# Reshaping a helical minibinder against a DUF3310 protein

The starting design is an 89-residue minibinder with three helices, modelled against a DUF3310 domain-containing protein from Delepquintavirus. The target sequence may be a single domain of that protein.

Target: MSLDSSTTGQVIDPDGVDHPKHYNVHPSGVETIEVIRHLPYDLGAAFKYVVRWREKDGKKDLHKALWYLEDLKKHKFLVYPSHYAGRVFLLVTSHQNTAADADEADFYRAVLGYMHGGKRNVEQMIEAVKKLIDKA

Starting design: MNFLAQAHNPDLSPGQRARIARLLLRFLDTELDIVGAEVQIDNLEDALEEGEPGDPEARRRRIATLRSEIRRLEAIRRSYRARMLAAAA

Co-folded model of the target and the binder:
Amino acid sequence: MSLDSSTTGQVIDPDGVDHPKHYNVHPSGVETIEVIRHLPYDLGAAFKYVVRWREKDGKKDLHKALWYLEDLKKHKFLVYPSHYAGRVFLLVTSHQNTAADADEADFYRAVLGYMHGGKRNVEQMIEAVKKLIDKA
Amino acid sequence: MNFLAQAHNPDLSPGQRARIARLLLRFLDTELDIVGAEVQIDNLEDALEEGEPGDPEARRRRIATLRSEIRRLEAIRRSYRARMLAAAA
């Protein structure tokens, strides 16, 4: 029942980065890269840190996610809305919603809204991560 | 209920798994349509609040149409969920 790879674009020495772990593989066999490849870099990084924070670096991962979301807010990226990407997103995240933290669920819903062109959704993502940090 | 897991549940027949998988794709597409409609409503509401140029009554009519569409989609979503539950029984 392993639940459970990637810091995009980096090779980092052993002092700074763990090797890819099984937490990058969803129990359904769908890897988080299947979601991340459809997202702008900043959002993909934030998503990765929110998915893994309980399993790896805890609150430090949440602060990393927040940094990327603030960068996303500042530097507008092209959003490519796609039903395929939305399906993959829902498949990857739906298992975690059954017993998931409400603020983490809010984060996932906000990402989905962003993928549909929602103007409020980056702020909604930031607020959800801040709430996770506050109770972590 | 984790319907993705049920689509792979070895305790179900191959026919049951296939039916759940098909229903799950339709359920997910319905959810995406609801999200899209909600986003359009949010963006229209922001335009009204900010006084953007254009016809505010057309925006209000569009919001009403989208809300009606969401009610229809929510009923469809409930139906797919119920059918997946029945298929997994």
């Amino acid at each position: 029942m392993s639940l459970d790879s990637s810091t995009t674009g980096q090779v980092i020495d052993p002092d700074g980065v763990d090797h890819p772990k099984h937490y990058n593989v969803h129990p359904s066999g769908v890897e988080t890269i299947e979601v991340i490849r459809h997202l702008p870099y900043d959002l993909g990084a934030a998503f990765k840190y929110v998915v893994r924070w309980r399993e790896k670096d805890g609150k430090k991962d949440l602060h990393k996610a927040l940094w990327y979301l603030e960068d996303l807010k500042k530097h507008k990226f092209l959003v490519y809305p796609s039903h395929y990407a939305g399906r993959v997103f829902l498949l990857v995240t739906s298992h975690q919603n059954t017993a998931a933290d409400a603020d983490e669920a809010d984060f996932y819903r906000a990402v989905l809204g962003y993928m549909h062109g929602g103007k409020r959704n980056v702020e909604q993502m930031i607020e959800a991560v801040k709430k996770l940090i506050d109770k972590a | 209920m984790n319907f993705l897991a049920q689509a792979h549940n070895p305790d179900l027949s191959p026919g049951q798994r296939a039916r759940i998988a098909r229903l799950l794709l339709r359920f997910l597409d319905t959810e995406l349509d609801i999200v899209g409609a909600e986003v359009q409503i949010d963006n229209l509401e922001d335009a009204l609040e900010e006084g953007e140029p254009g016809d505010p009554e057309a925006r209000r009519r569009r919001i009403a149409t989208l809300r009606s569409e969401i009610r229809r989609l929510e009923a469809i979503r409930r139906s797919y969920r119920a059918r997946m539950l029945a298929a997994a029984a």

The binder lies against the target mainly through its second helix. Its Leu28, Leu32, Val35 and Val39 form a hydrophobic stripe across the target's Leu90, Leu91, Leu112, Gly113 and His116. At one end, binder Leu25 and Asp29 meet target Arg87. At the other, binder Asn43 hydrogen-bonds to the backbone of the target's Gly117 and Lys119, while binder Asp42, Glu45 and Asp46 form salt bridges with target Arg120. Near the binder's N-terminus, Asn2 and Leu4 reach the target's His95 and Leu91, respectively.

All structures and effects described here are computed from models of the complex, and none is measured. Every replacement is in the binder, and each variant is compared with the parent, the best design up to that point.

## Leu28 to Phe

What happens when Leu28, in the second helix, becomes Phe?

Prediction: The modelled interaction gets stronger. Like the leucine, the phenylalanine rests against the target's Leu90 and Leu91, and its broader ring probably covers this hydrophobic patch more fully. Elsewhere, binder Val35 gains contact with target Arg109, and binder Asn2 loses its hydrogen bond to target His95. This variant becomes the parent.

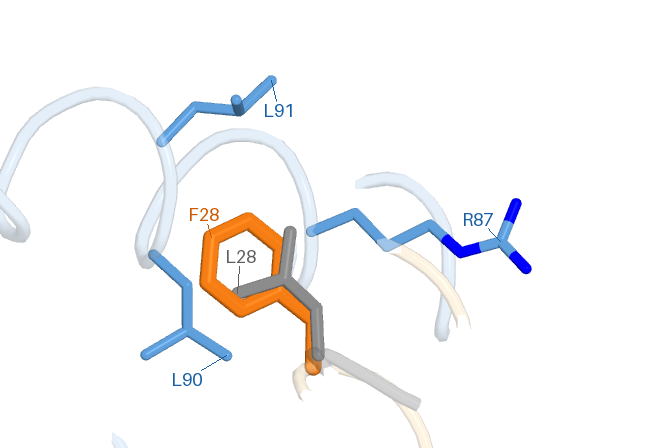
Leu28 to Phe is shown with the old side chain in gray, the new one in orange and the target's Arg87, Leu90 and Leu91 in blue. In every panel, a dashed line is a polar contact in that particular model; only those that persist from model to model count as bonds in the text.

## Phe28 to Leu, Glu38 to Met, Val39 to Thr and Arg77 to Ala

How does the design respond to Phe28 to Leu, Glu38 to Met, Val39 to Thr and Arg77 to Ala together?

Prediction: A weaker modelled interaction results. The binder shifts, and its Glu38 and Glu31 salt bridges to target Arg109 both disappear. Thr39 keeps only target His116 among the valine's partners. Ala77 removes a positive charge near target Arg109, but any relief is evidently outweighed. Undoing Phe28 probably contributes, though the replacements cannot be separated. The parent stays.

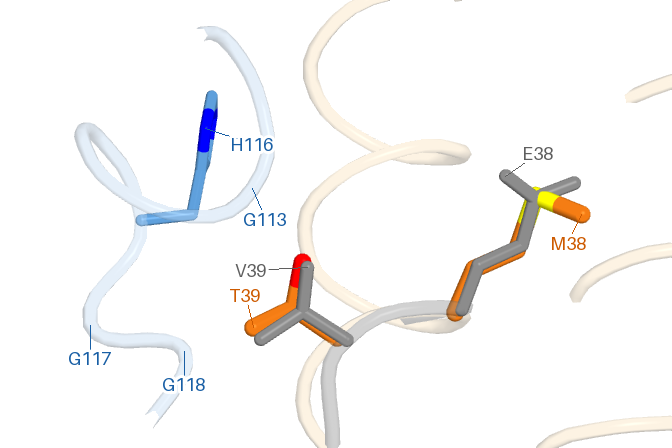
Val39 to Thr and Glu38 to Met appear near target Gly113, His116, Gly117 and Gly118, with the old binder laid onto the new pose.

## Gly36 to Ala

What does Gly36 to Ala do in the middle of the second helix?

Prediction: The modelled interaction is essentially unchanged. Both residues only graze target His116. Alanine generally suits a helix better than glycine, but its methyl group finds little to hold here, and the replacement is not kept.

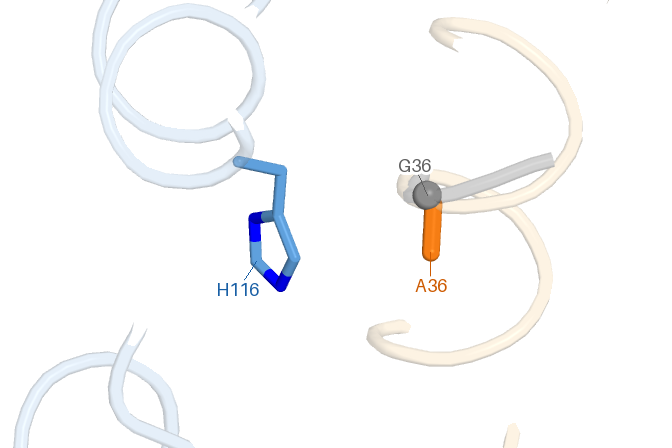
Gly36 to Ala is shown beside target His116.

## Val35 to Gln

What follows from changing Val35, in the hydrophobic stripe, to Gln?

Prediction: The modelled interaction gets much weaker. Valine fits among the target's Arg109, Leu112 and His116, whereas glutamine holds only Leu112. The salt bridges from binder Glu31 and Glu38 to target Arg109 go too. A long polar side chain seems poorly suited to this niche and may unsettle its neighbours. Val35 stays.

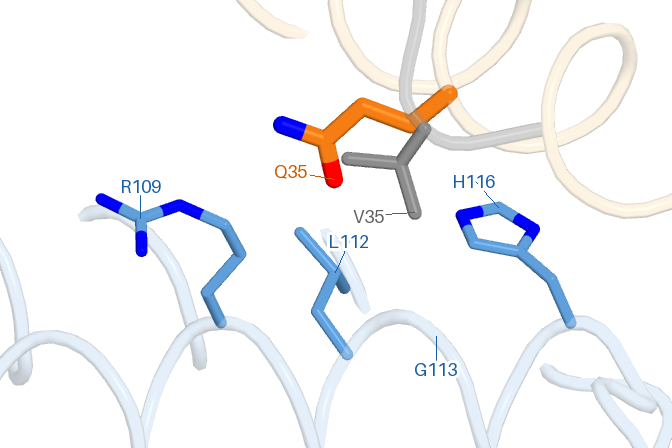
Val35 to Gln is shown among target Arg109, Leu112, Gly113 and His116.

## Val35 to Ile and Val39 to Ala

What if Val35 becomes Ile while Val39, one turn along, becomes Ala?

Prediction: Together they strengthen the modelled interaction. Ile35 sits against the target's Arg109 and Leu112, giving up His116. Ala39 only brushes the target's Gly113, His116 and Gly118, where valine made fuller contact. Binder Phe28 now reaches target Arg87, and binder Asp33 hydrogen-bonds to target His83.

More bulk at 35 and less at 39 may let the helix settle better, but neither replacement is tested alone. Both join Phe28 in the new parent.

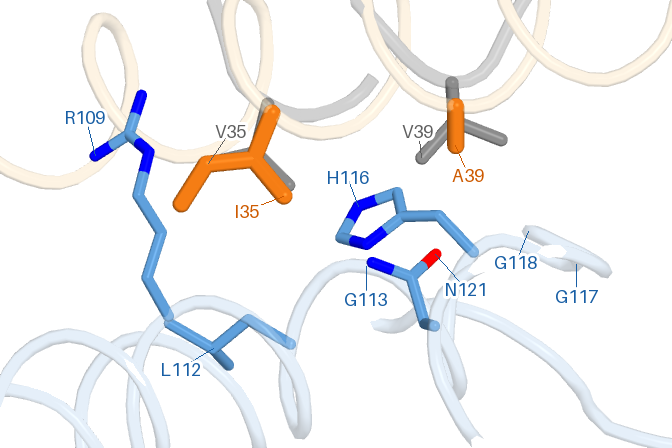
Val35 to Ile and Val39 to Ala face the target surface that includes Arg109, Leu112, Gly113, His116 and Gly118.

## Ile35 to Leu and Asn43 to Tyr

How does Ile35 to Leu fare alongside Asn43 to Tyr?

Prediction: The modelled interaction is far weaker. The binder can no longer be placed reliably, so its new contacts are unknown. Leucine changes the shape offered to the target's Arg109 and Leu112, and tyrosine removes the amide that bonded to the target's loop backbone. Either or both could be responsible, and neither is kept.

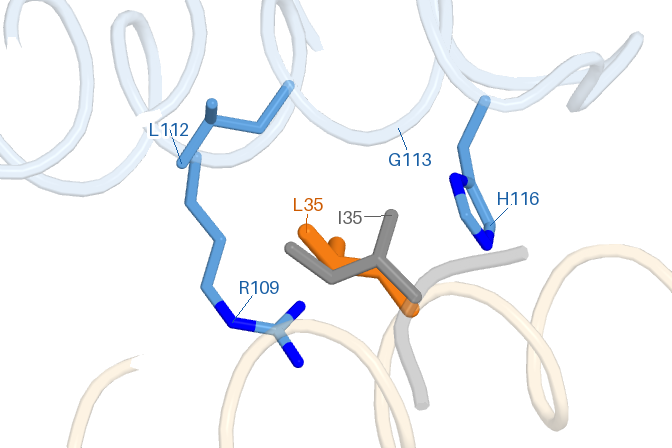
Ile35 to Leu is shown with target Arg109, Leu112, Gly113 and His116.

## Asp42 to Gly

What is the effect of Asp42 to Gly, opposite target Arg120?

Prediction: The modelled interaction stays about the same. Glycine gives up the salt bridge and is left with a glancing contact to target Arg120, and the binder shifts. Its Glu45 and Asp46 still pair with that arginine, which may make Asp42 dispensable. The parent is retained.

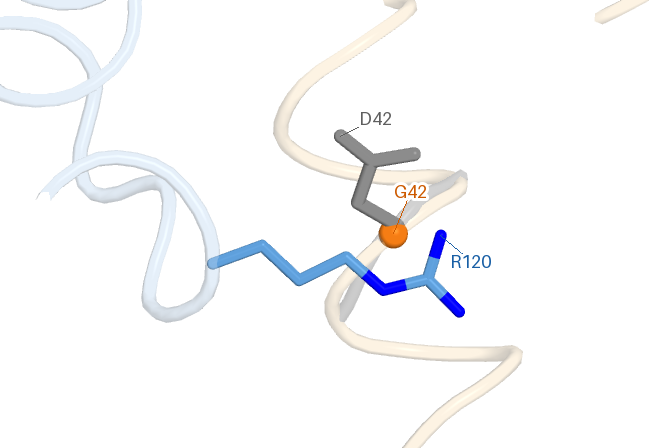
Asp42 to Gly is shown near target Arg120, with the old binder laid onto the new pose.

## Asp42 to Gly and Glu49 to Ala

And if Asp42 to Gly is combined with Glu49 to Ala, farther along the helix?

Prediction: Little changes in the modelled interaction. The salt bridge from position 42 to target Arg120 is again lost, and position 49 has no lasting contact with the target as either residue. The binder appears able to spare both charges, but the variant is not adopted.

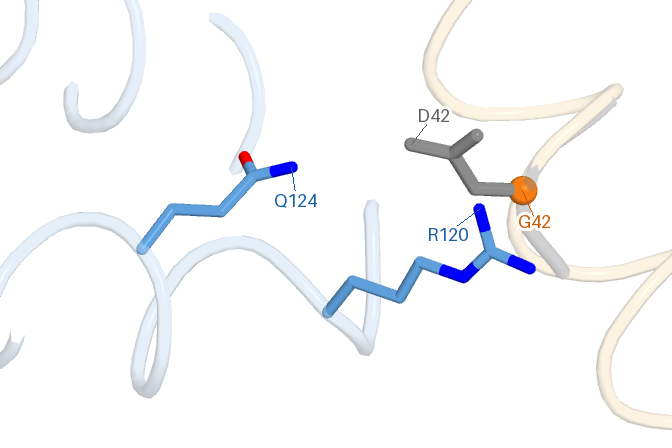
Asp42 to Gly is shown with target Arg120 and Gln124.

## Leu4 to Phe and Leu25 to Ile

What comes of Leu4 to Phe in the first helix, with Leu25 to Ile in the second?

Prediction: The modelled interaction holds roughly level. Phe4 takes over the contact with target Leu91, and Ile25 the contact with target Arg87. These peripheral sites seem to accept other hydrophobic shapes without rewarding them. Both leucines remain in the parent.

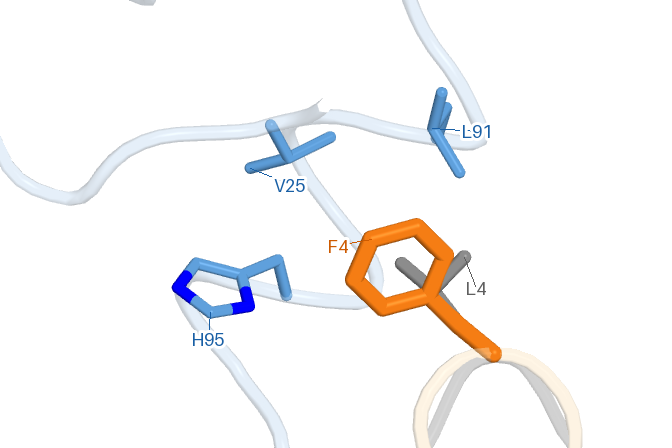
Leu4 to Phe is shown near target Val25, Leu91 and His95, with the old binder laid onto the new pose.

## Asn2 to Gln and Asp42 to Gly

What happens when Asn2 to Gln, in the N-terminal loop, accompanies Asp42 to Gly?

Prediction: There is no clear change in the modelled interaction. Asn2 rests against target Gln96 in the parent, while the longer glutamine meets target Thr98. Gly42 once more only skims target Arg120. The tail's changing partners suggest that it is loosely held. Neither replacement is carried forward.

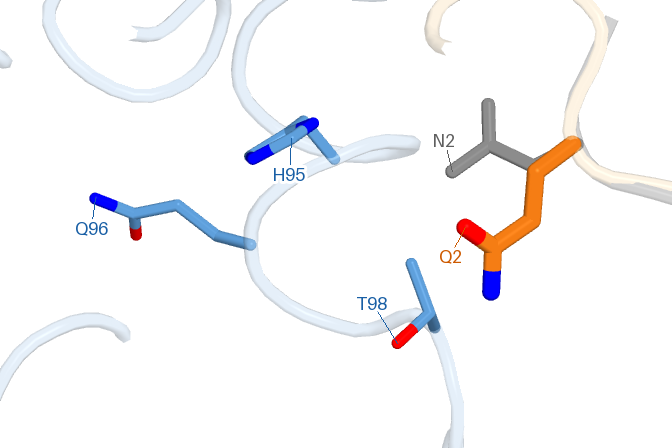
Asn2 to Gln is shown beside target His95, Gln96 and Thr98.

## Phe28 to Leu, Ile35 to Thr, Asp42 to Glu and Ala75 to Arg

How do Phe28 to Leu, Ile35 to Thr, Asp42 to Glu and Ala75 to Arg act in combination?

Prediction: They weaken the modelled interaction sharply. Leu28 loses target Arg87, and Thr35 trades target Arg109 for His116. Glu42 leaves target Arg120 to hydrogen-bond with Gln124, while Arg75 stays clear of the target. The salt bridges of binder Glu38 and Glu45 also break.

A smaller, more polar stripe is a plausible cause, consistent with the earlier results at 28 and 35, but no single replacement is isolated. The parent stands.

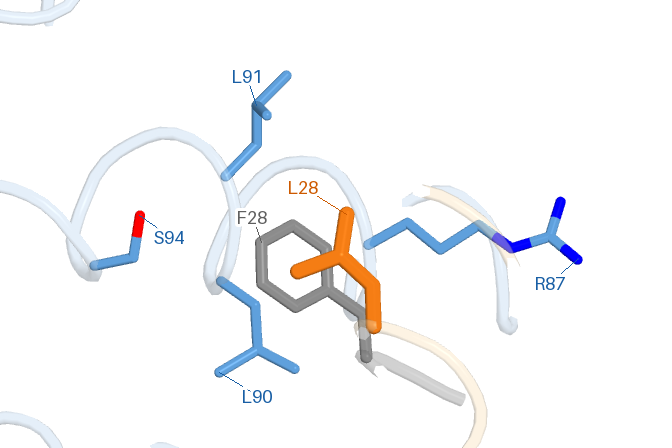
Phe28 to Leu is shown with target Arg87, Leu90, Leu91 and Ser94.

## Asn2 to Asp

What does a negative charge do at the N-terminus, with Asn2 to Asp?

Prediction: It leaves the modelled interaction much as it was. Aspartate lets go of target Gln96 and finds no regular partner, again suggesting that this position contributes little. Asn2 is retained.

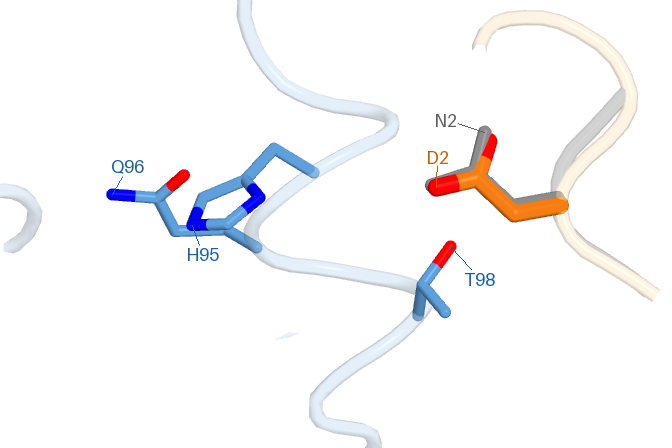
Asn2 to Asp is shown near target His95, Gln96 and Thr98.

## Asp42 to Glu and Asn43 to Thr

What results from the neighbouring replacements Asp42 to Glu and Asn43 to Thr?

Prediction: The modelled interaction becomes much weaker. Glu42 touches target Arg120 without forming a salt bridge. Thr43 loses the hydrogen bonds to the backbone of target Gly117 and Lys119, and only grazes Gly117. Since glycine is tolerated at 42, the loss of Asn43 is the likelier cause, although a separate penalty from Glu42 remains possible. Both are discarded.

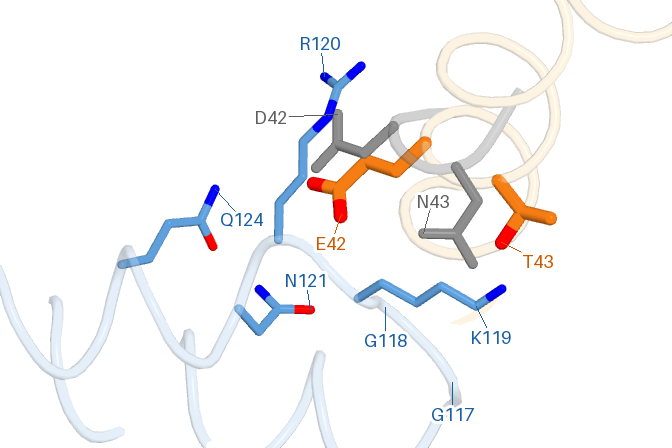
Asp42 to Glu and Asn43 to Thr are shown along the target's Gly117, Gly118, Lys119 and Arg120.

## Asp33 to Tyr and Asp46 to Trp

What if two acids on the second helix turn aromatic, Asp33 to Tyr and Asp46 to Trp?

Prediction: The modelled interaction ends up about where it was. Tyr33 leans on target His83 in place of a hydrogen bond. Trp46 lies against the target's Lys119 and Arg120 in place of a salt bridge, and binder Glu45 also loses its bridge to that arginine. The new ring contacts may roughly offset the polar ones lost. The parent keeps its aspartates.

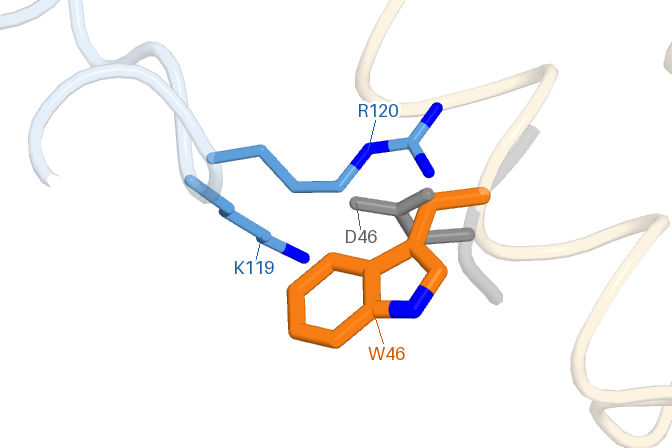
Asp46 to Trp is shown against target Lys119 and Arg120.

## Asn43 to Glu

How does Asn43 to Glu fare beside the target's loop?

Prediction: The modelled interaction weakens greatly. The hydrogen bonds to the backbone of target Gly117 and Lys119 vanish, and the binder shifts. Glutamate makes only slight contact with that lysine despite their opposite charges. It is longer than asparagine and cannot donate a side-chain hydrogen bond, which probably spoils the fit. Asn43 stays.

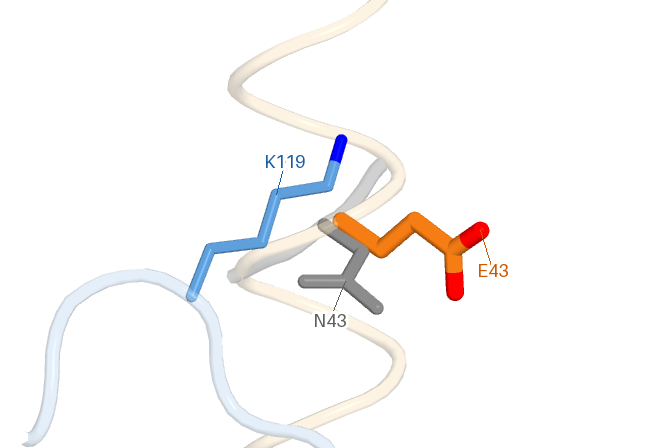
Asn43 to Glu is shown near target Lys119, with the old binder laid onto the new pose.

## Ala89 to Gln

What does Ala89 to Gln do at the binder's C-terminus?

Prediction: No real difference appears in the modelled interaction. Neither residue engages the target, so the added amide has no partner there. The replacement is not kept.

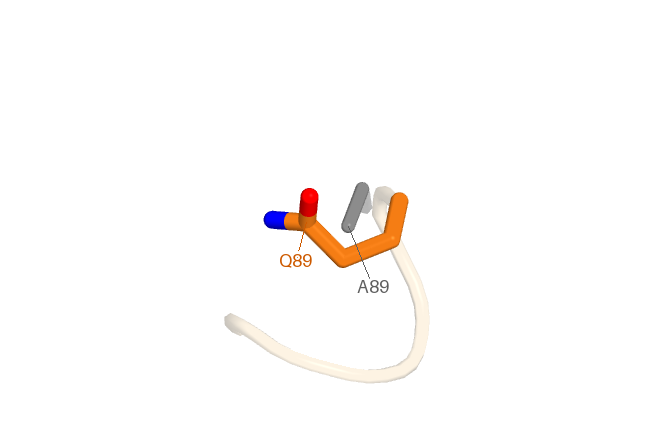
Ala89 to Gln is shown with no target residue close enough to draw.

## Asn43 to Gly

What happens when the side chain at 43 is removed, with Asn43 to Gly?

Prediction: A much weaker modelled interaction follows. Position 43 loses its hold on the target's loop, and new contacts from binder Ala39 to target His116 and binder Glu49 to target Arg120 do not compensate. Glycine adds neither bulk nor charge, so the backbone hydrogen bonds missing from the Thr, Glu and Gly variants alike are the likely explanation. The parent is unchanged.

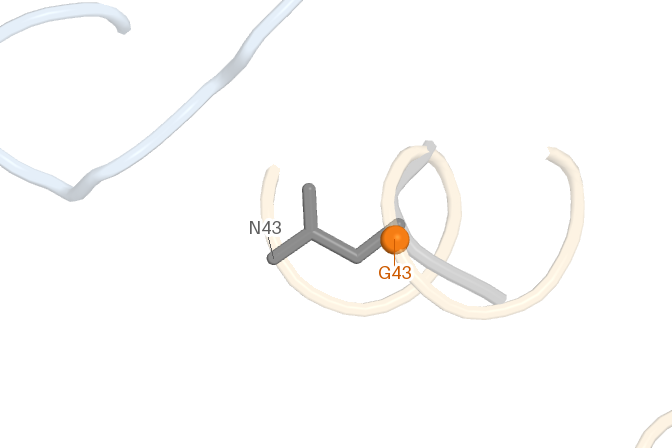
Asn43 to Gly is shown with the old binder laid onto the new pose and no target residue close enough to draw.

## Ala39 to Phe and Glu45 to Lys

How does the complex respond to Ala39 to Phe with Glu45 to Lys?

Prediction: The pair makes the modelled interaction far weaker. No dependable binding arrangement emerges, so explanations rest on the parent's structure. A ring at 39 may crowd the target's Gly113 and Gly118, and lysine at 45 could repel target Arg120. These effects cannot be told apart, and both replacements are dropped.

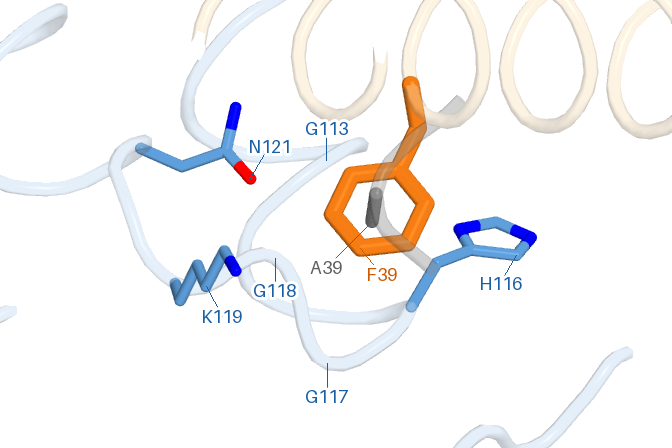
Ala39 to Phe is shown near target Gly113, His116, Gly117, Gly118, Lys119 and Asn121.

## Leu4 to Ala, Ala7 to Ile, Glu69 to Arg and Ser79 to Asp

What comes of Leu4 to Ala and Ala7 to Ile in the first helix, with Glu69 to Arg and Ser79 to Asp in the third?

Prediction: The modelled interaction gets stronger. Ala4 only skims the target's Leu91, Ser94 and His95, where leucine sat against Leu91. Positions 7, 69 and 79 have no persistent target contact before or after. Binder Glu31 regains a contact with target Leu90, but the contacts do not really explain the gain, and no one replacement can take the credit. All four are kept.

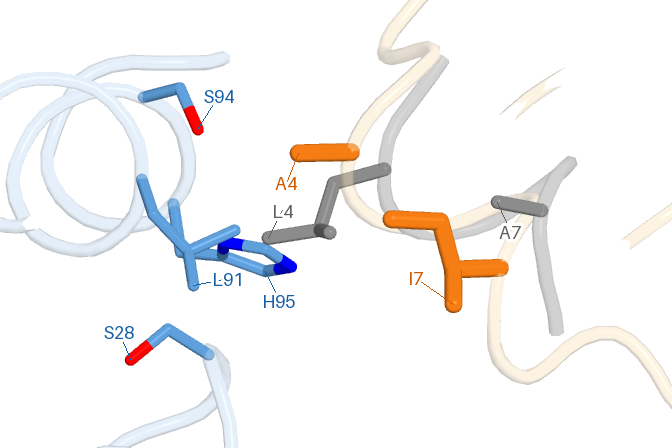
Leu4 to Ala and Ala7 to Ile are shown near target Ser28, Leu91, Ser94 and His95.

## The final design

This last variant is the best overall, with a confidently predicted interface and a far stronger modelled interaction than the starting design. It carries Leu4 to Ala, Ala7 to Ile, Leu28 to Phe, Val35 to Ile, Val39 to Ala, Glu69 to Arg and Ser79 to Asp.

Final design: MNFAAQIHNPDLSPGQRARIARLLLRFFDTELDIIGAEAQIDNLEDALEEGEPGDPEARRRRIATLRSRIRRLEAIRRDYRARMLAAAA

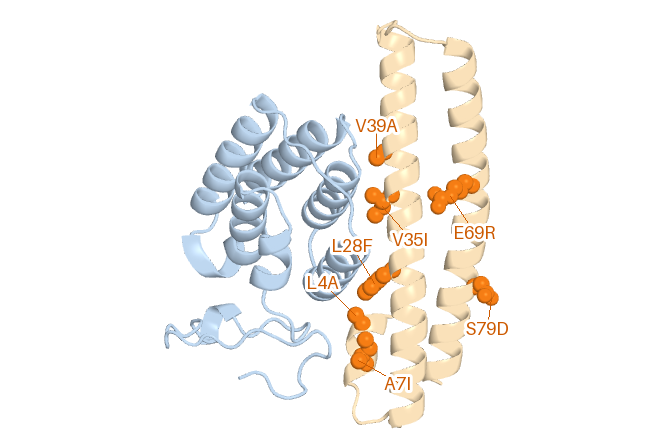
The whole final complex is shown with the target in pale blue, the binder in pale orange and the side chains that differ from the start as orange spheres.

## What this target wants from a binder

The predictions favor a helix with a well-fitted hydrophobic stripe. That means Phe at binder position 28 over the target's Leu90 and Leu91, and a branched hydrophobic residue, Ile or Val, at 35 against the target's Arg109 and Leu112. Binder Leu32 sits centrally between them, though it is never varied. A small residue at 39 appears to suit the target's glycine-rich surface, with Ala favored in combination with Ile35.

At binder position 43, the predictions strongly favor Asn, which hydrogen-bonds to the backbone of target Gly117 and Lys119. Acidic side chains line the stripe: binder Asp29 pairs with target Arg87, binder Glu31 and Glu38 with target Arg109, and binder Asp42, Glu45 and Asp46 with target Arg120. That last cluster can spare Asp42, and the binder's termini tolerate the replacements tried.

The clearest things to avoid, by these predictions, are replacing Asn43 and putting a polar residue such as Gln at 35. Bulk at 39 and a positive charge facing target Arg120 are also suspect, although they are only tested together.